# Fitting a minibinder to a helix and a strand edge

The target, a 4a-hydroxytetrahydrobiopterin dehydratase from Streptacidiphilus, posed a mixed chemical problem. Its site combined an exposed strand edge, offering backbone hydrogen bonds, with a partly hydrophobic helix flanked by charges. The 76-residue binder had to satisfy both, using its first helix and third strand.

Target sequence: MMREPLADAAVTQGLASAPGWSREGDSLVAAYKPGRDRVLAFYTALAALEDELNHHATVTILYGSVALRVNTHDAGDRITATDLRFAERVAALAKDLDVPNT

Starting binder: GNAEVEIDDNGTLIIRIKLPGGNYRDDVLYVIREFLEYAEEHDEDDLEIQLTISDGYLYIYIRNEEAAERRRRRRQ

Predicted starting complex, target first:
């Protein structure tokens, strides 16, 4: 069953609770720079959070940087409230781990 | 789960792991570590590792970012 995507204003409003995240088309995106020596530890924590939330981003690792892109596949690859909650949780995780945005 | 490996037409290495399967996160972390070490050893600072979950599989794509960008331009 497809869920209806959020209106643009709702996405904009929800992003206020997910510092470091922005909208790119039909996805929410963020990039983090743990540095090469912490990239594996950061990914490990991120993956555990994804599994806890049962919601998974496309994660791109390039040297010491980690970029995330997320939307909701069952909603036709659009942005839903689930994506905003995910972004908020990842932002909190990154803050707790002292991992800055790029 | 059992990992399947292939190389696509663009030279991207694709590792596919069916979920849920055993302690697949240990296997994923091993792959990431090996390729990060490879990138450091060979000064491959545009080696990209991309992870996504689709249709009950975890996909790991390993590619050179410059080569991928060139292929995108050719497709335009």
């Amino acid at each position: 069953m497809m869920r209806e995507p959020l209106a643009d204003a709702a996405v904009t409003q929800g992003l206020a609770s997910a510092p470091g995240w922005s909208r790119e088309g039909d996805s929410l995106v963020a990039a983090y720079k743990p540095g090469r020596d912490r990239v594996l530890a950061f990914y490990t924590a991120l993956a555990a959070l994804e599994d806890e939330l049962n919601h998974h981003a496309t994660v791109t690792i390039l040297y010491g940087s980690v970029a995330l892109r997320v939307n909701t596949h069952d909603a036709g690859d659009r942005i839903t409230a689930t994506d905003l909650r995910f972004a908020e949780r990842v932002a909190a995780l990154a803050k707790d781990l002292d991992v800055p945005n790029t | 789960g059992n990992a399947e490996v292939e190389i696509d037409d663009n030279g991207t290495l694709i590792i596919r792991i069916k979920l849920p399967g055993g302690n697949y996160r240990d296997d994923v972390l091993y792959v990431i570590r090996e390729f990060l070490e490879y990138a450091e050893e060979h000064d491959e600072d545009d080696l990209e590792i991309q992870l996504t979950i689709s249709d009950g599989y975890l996909y790991i794509y390993i590619r050179n970012e410059e080569a991928a960008e060139r292929r995108r331009r050719r497709r335009q």

All structures and outcomes here were computed from models of the interface, not measured. Each trial was compared with the parent sequence, the best design up to that point. Residues belong to the binder unless marked as the target's.

## Trial 1: R25G/L36F/D46L/I53R

R25 formed a salt bridge with target D51, L36 touched target V39, D46 grazed target L62, and I53 met target H56. Predicted binding was weaker. F36 reached target I61 and R53 hydrogen-bonded to target H56, but glycine gave up the salt bridge, and V28 and I32 lost hydrophobic contacts. Those losses probably outweighed the gains.

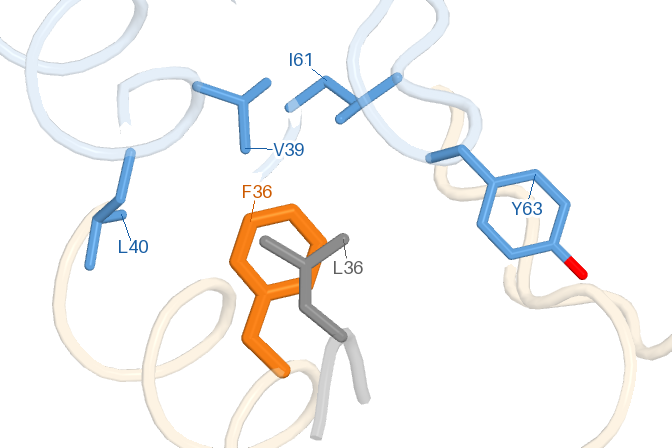
L36F near target V39, L40, I61 and Y63, with the old side chain gray, the new one orange and target residues blue. The close-ups each come from a single predicted structure, whose polar contacts are dashed; a bond that most other predictions lack is treated as absent in the text.

## Trial 2: E40T/E48Q

E40 paired with target R36, and E48 rested against target T60. Predicted binding was essentially unchanged. T40 hydrogen-bonded to that arginine and Q48 kept the threonine contact, suggesting that neither negative charge was essential.

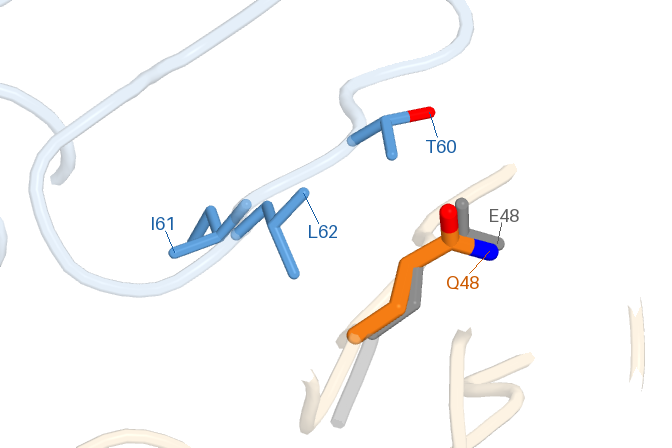
E48Q beside target T60, I61 and L62.

## Trial 3: L29V/I49L

L29 lay against target Y43 and T44, while I49 shared a backbone hydrogen bond with target I61. The variant was a comparable predicted binder. V29 touched target L40 instead, and L49 kept the bond while adding contact with target I61, apparently an even exchange.

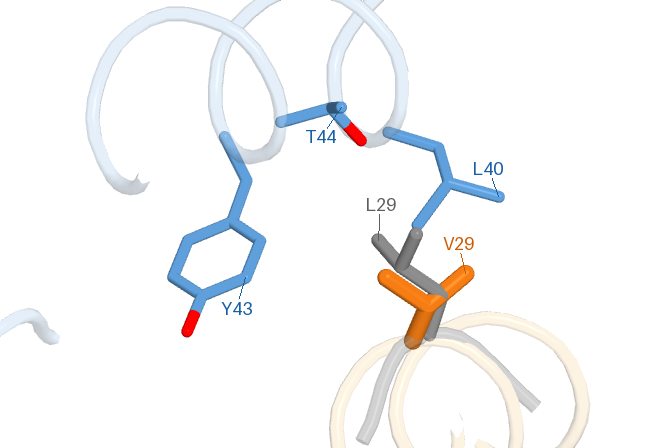
L29V among target L40, Y43 and T44.

## Trial 4: L29D/D45E

L29 covered target Y43 and T44, and D45 touched target Y63. Predicted binding held level. E45 preserved its contact, whereas D29 only brushed its neighbours, so the leucine's packing seemed dispensable.

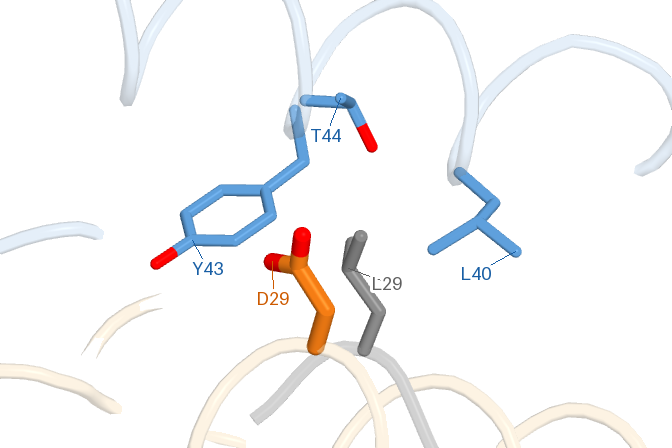
L29D near target L40, Y43 and T44.

## Trial 5: V28F/L29A/R33K/Q50V

V28 and L29 met target Y43, R33 touched target L40, and Q50 hydrogen-bonded to target T60. This was a poorer predicted binder. K33 kept its contact, but F28 found no stable partner, A29 scarcely reached the target, and V50 lacked the hydrogen bond. R25 also left target Y43, so a looser hold around that ring was a plausible cause.

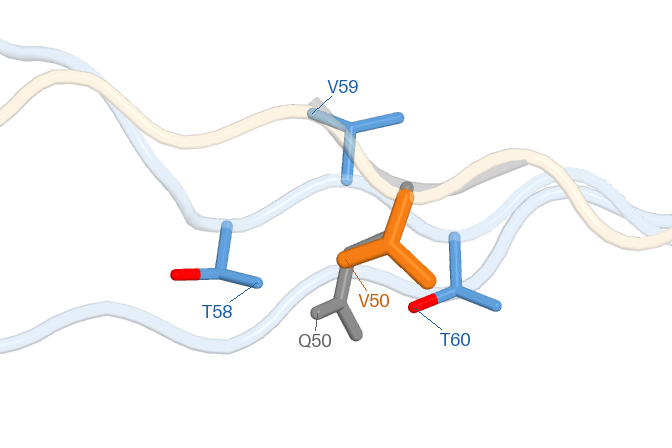
Q50V beside target T58, V59 and T60.

## Trial 6: E40M/E65D

E40 formed a salt bridge with target R36; E65 had no consistent partner. Predicted binding hardly moved. M40 only skimmed that arginine, and D65 grazed target L62. The bridge again looked expendable, perhaps because water competes well for exposed charges.

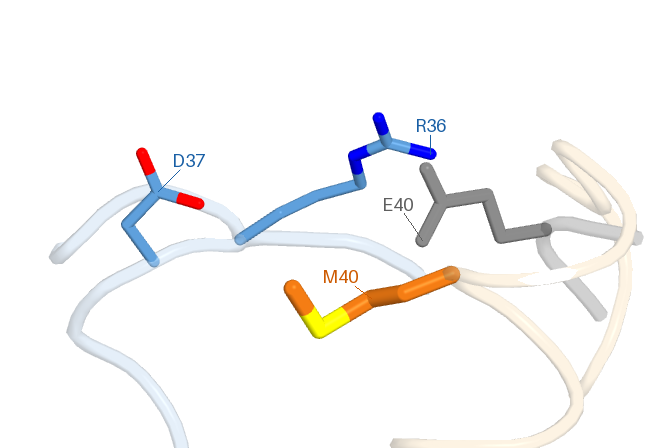
E40M near target R36 and D37.

## Trial 7: L36E/E48P/Q50M/L51I

L36 touched target V39, E48 and Q50 contacted target T60, and L51 met target Y43 while hydrogen-bonding to the backbone of target V59. Predicted binding was far weaker. The binder shifted: I51 now paired with target I61, displacing I49. Proline, which lacks a backbone NH, may have disturbed the strand, and glutamate probably suited the hydrophobic patch poorly.

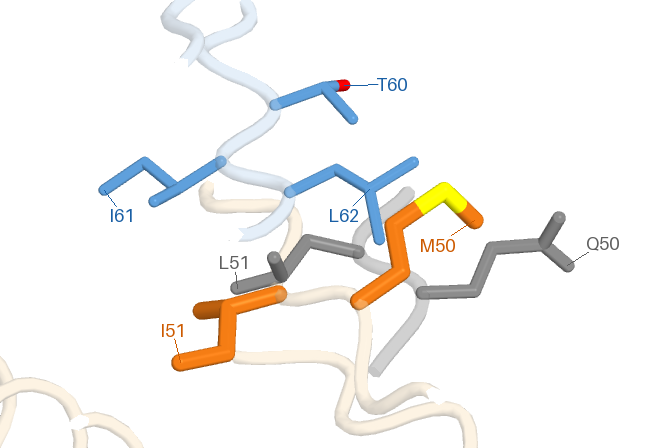
L51I and Q50M near target T60, I61 and L62, with the old binder laid onto the new pose.

## Trial 8: E40Q/L47M/I49M/L51F

E40 paired with target R36, L47 skirted the target's strand, and I49 and L51 bonded to its backbone. The result was a poorer predicted binder. Both backbone bonds survived and F51 touched target Y43 and V59. Q40 lost the salt bridge, but that loss had been tolerated before, so the contacts offered no clear explanation.

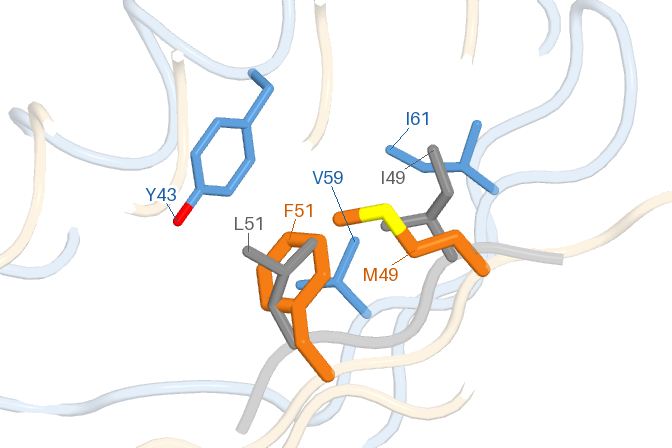
L51F and I49M against target Y43, V59 and I61.

## Trial 9: Y24K/L47V/I53Y/E65V

Y24 hydrogen-bonded to target D51 and I53 touched target H56; L47 and E65 contributed little contact. Predicted binding stayed about the same. K24 lost its partner, Y53 remained against the histidine, and D46 gained a hydrogen bond to target Y63, possibly compensating.

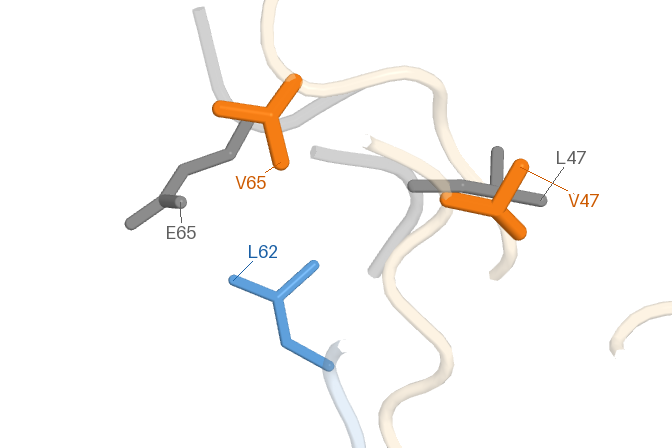
L47V and E65V near target L62.

## Trial 10: I32W/L47W/L51M/T52M

I32 nestled among target L40, Y43 and I61, L47 was peripheral, L51 met target Y43, and T52 hydrogen-bonded to target T58. Predicted binding became much weaker. W32 traded target Y43 for target V39, M51 spread its contacts, and M52 lost the hydrogen bond. R33 and L36 lost their packing, suggesting that added bulk pushed the helix out of place.

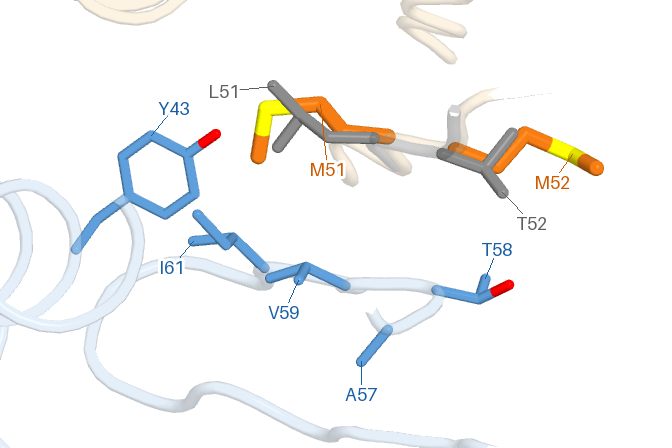
L51M and T52M beside target Y43, T58, V59 and I61.

## Trial 11: V28R/S54R

V28 touched only target Y43, and S54 had no lasting contact. Predicted binding was stronger, and this became the parent sequence. R28 lay against target Y43, hydrogen-bonded to it and to the backbone of target A47, and formed salt bridges with target E50 and D51. R54 engaged target H73 and paired with target D77. Arginine's long chain and charged tip probably suited these aromatic and acidic surroundings, though the edits' shares could not be separated.

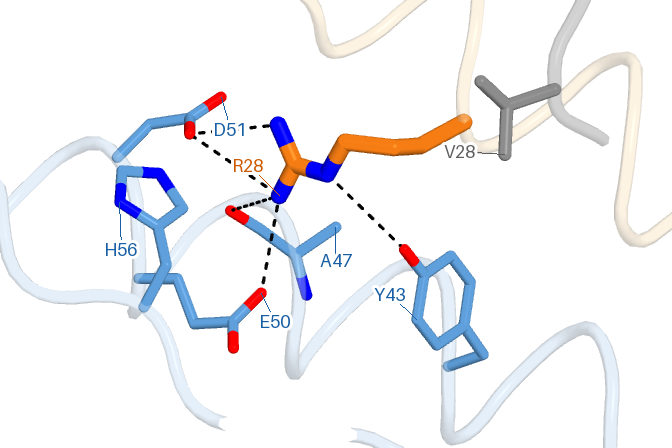
V28R among target Y43, A47, E50, D51 and H56.

## Trial 12: L29K/D46P/E48T/L51F

In the new parent sequence, L29 touched target Y43 and T44, D46 grazed target L62, E48 met target T60 and L62, and L51 bonded to target V59. The variant was a far poorer predicted binder. F51 reached target Y43, but K29 left it and T48 almost lost contact. D45 gave up target R36 and Y63, suggesting that the neighbouring proline reshaped the loop.

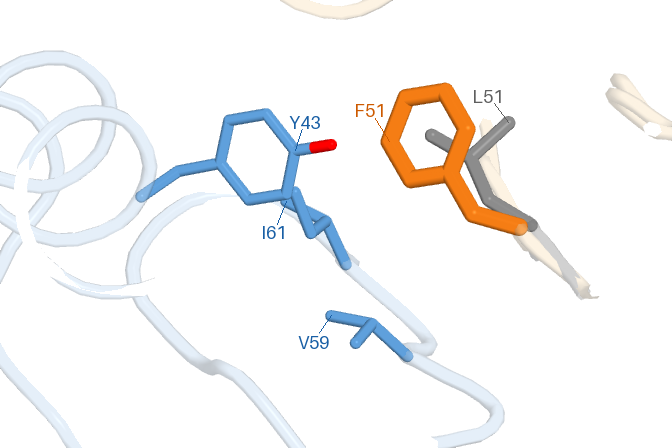
L51F near target Y43, V59 and I61.

## Trial 13: L29V/I53L/Y59W/A67E

L29 contacted target Y43 and T44, and I53 touched target H56; Y59 and A67 had no regular partners. Predicted binding was little changed. V29 and L53 kept those contacts, while W59 and E67 stayed unengaged. R25 lost its salt bridge to target D51, which was perhaps tolerable with R28 present.

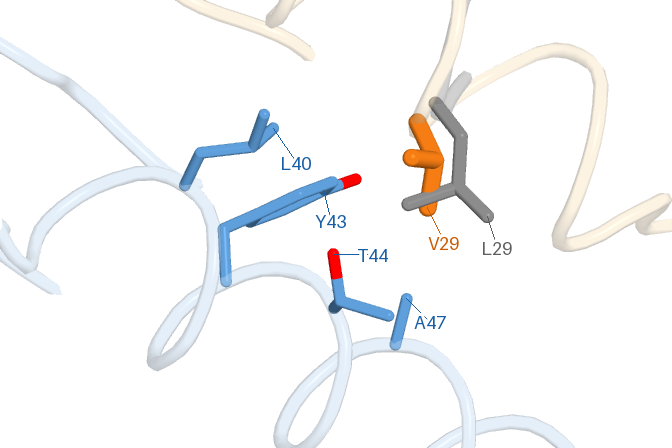
L29V beside target L40, Y43, T44 and A47.

## Trial 14: R28A/E48R

R28 linked target Y43, A47, E50 and D51, while E48 rested on target T60 and L62. Predicted binding weakened. A28 retained only a nonpolar contact with target Y43, and R48 left target L62. Losing the polar network was the likeliest cause, although E48R may have contributed.

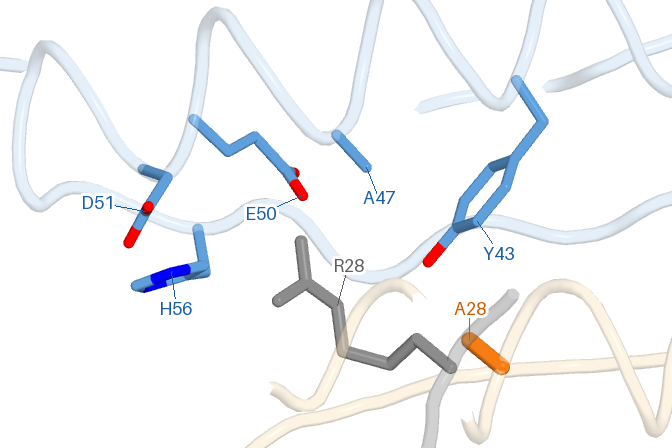
R28A facing target Y43, A47, E50 and D51.

## Trial 15: I32V/D45K/Q50E/T52I

I32 touched target Y43 and I61, D45 contacted target R36 and Y63, and Q50 and T52 hydrogen-bonded to target T60 and T58, respectively. This was a better predicted binder and became the parent sequence. V32 kept its contacts, K45 stayed on target Y63, and E50 and I52 lay against target T58. Those hydrogen bonds and D45's salt bridge disappeared, but L36 and E40 gained contact with target R36. Smaller valine may have let the helix settle closer, though no edit was tested alone.

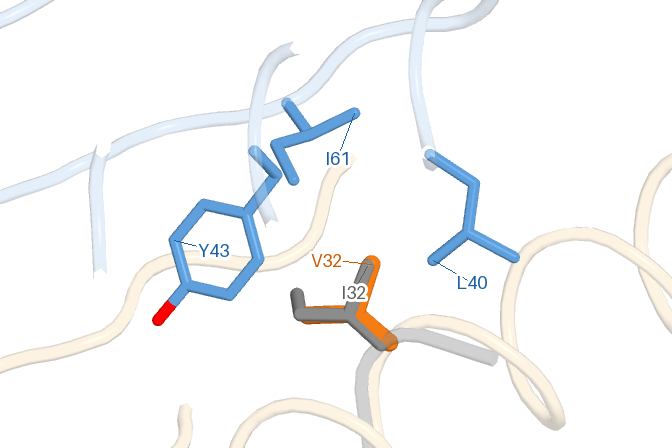
I32V among target L40, Y43 and I61.

## Trial 16: L29R/E48D/E50D/I52L

L29 met target Y43 and T44, E48 touched target T60 and L62, and E50 and I52 flanked target T58. Predicted binding came out weaker. R29 left target Y43, D48 kept only target L62, D50 moved to hydrogen-bond with target T60, and L52 scarcely reached target T58. Thinner coverage of the strand, plus lost contacts around target R36, probably contributed.

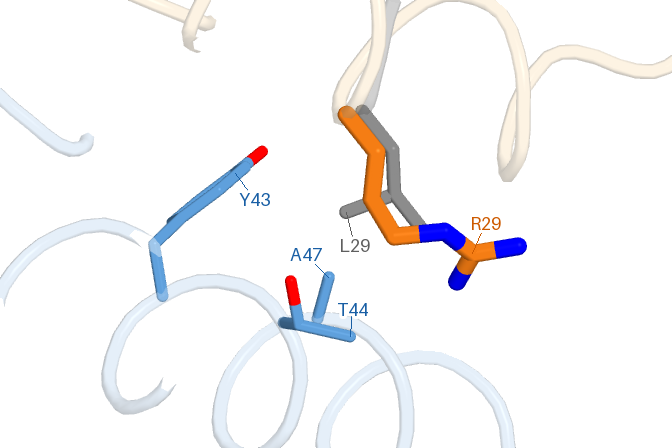
L29R near target Y43, T44 and A47.

## What the target wants from a binder

The best design came from trial 15 and carried V28R/I32V/D45K/Q50E/T52I/S54R. Its predicted binding was far stronger than the starting binder's, with a confidently modelled interface.

Final binder: GNAEVEIDDNGTLIIRIKLPGGNYRDDRLYVVREFLEYAEEHDEKDLEIELIIRDGYLYIYIRNEEAAERRRRRRQ

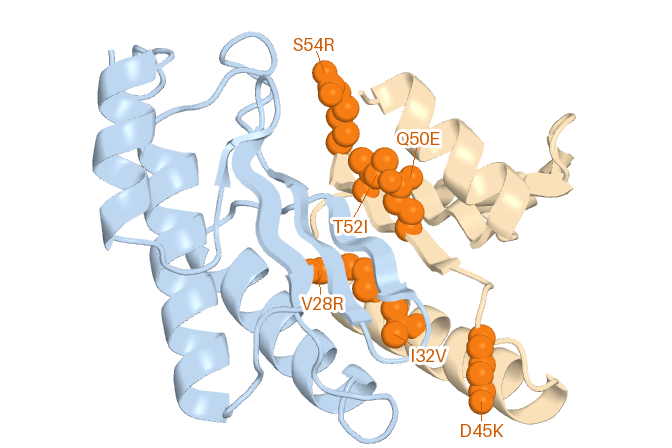
The final complex, with the target pale blue, the binder pale orange and side chains that differ from the start as orange spheres.

The predictions favored arginine at 28, joining R25 at the acidic end of the target's helix, and arginine at 54, beside target H73 and D77. They favored aliphatic side chains, V32 and L36, against the hydrophobic patch around target V39, L40, Y43 and I61. The backbones of I49 and L51 paired with target I61 and V59, while E48, E50 and I52 covered target T58, T60 and L62. Positions 29, 40 and 53 accepted several side chains.

The predictions disfavored variants with aromatic bulk at 28, 32 or 36, glutamate at 36, glycine at 25, proline at 46 or 48, or any tested replacement of L51. All of these came with other edits, so they marked risks rather than established causes.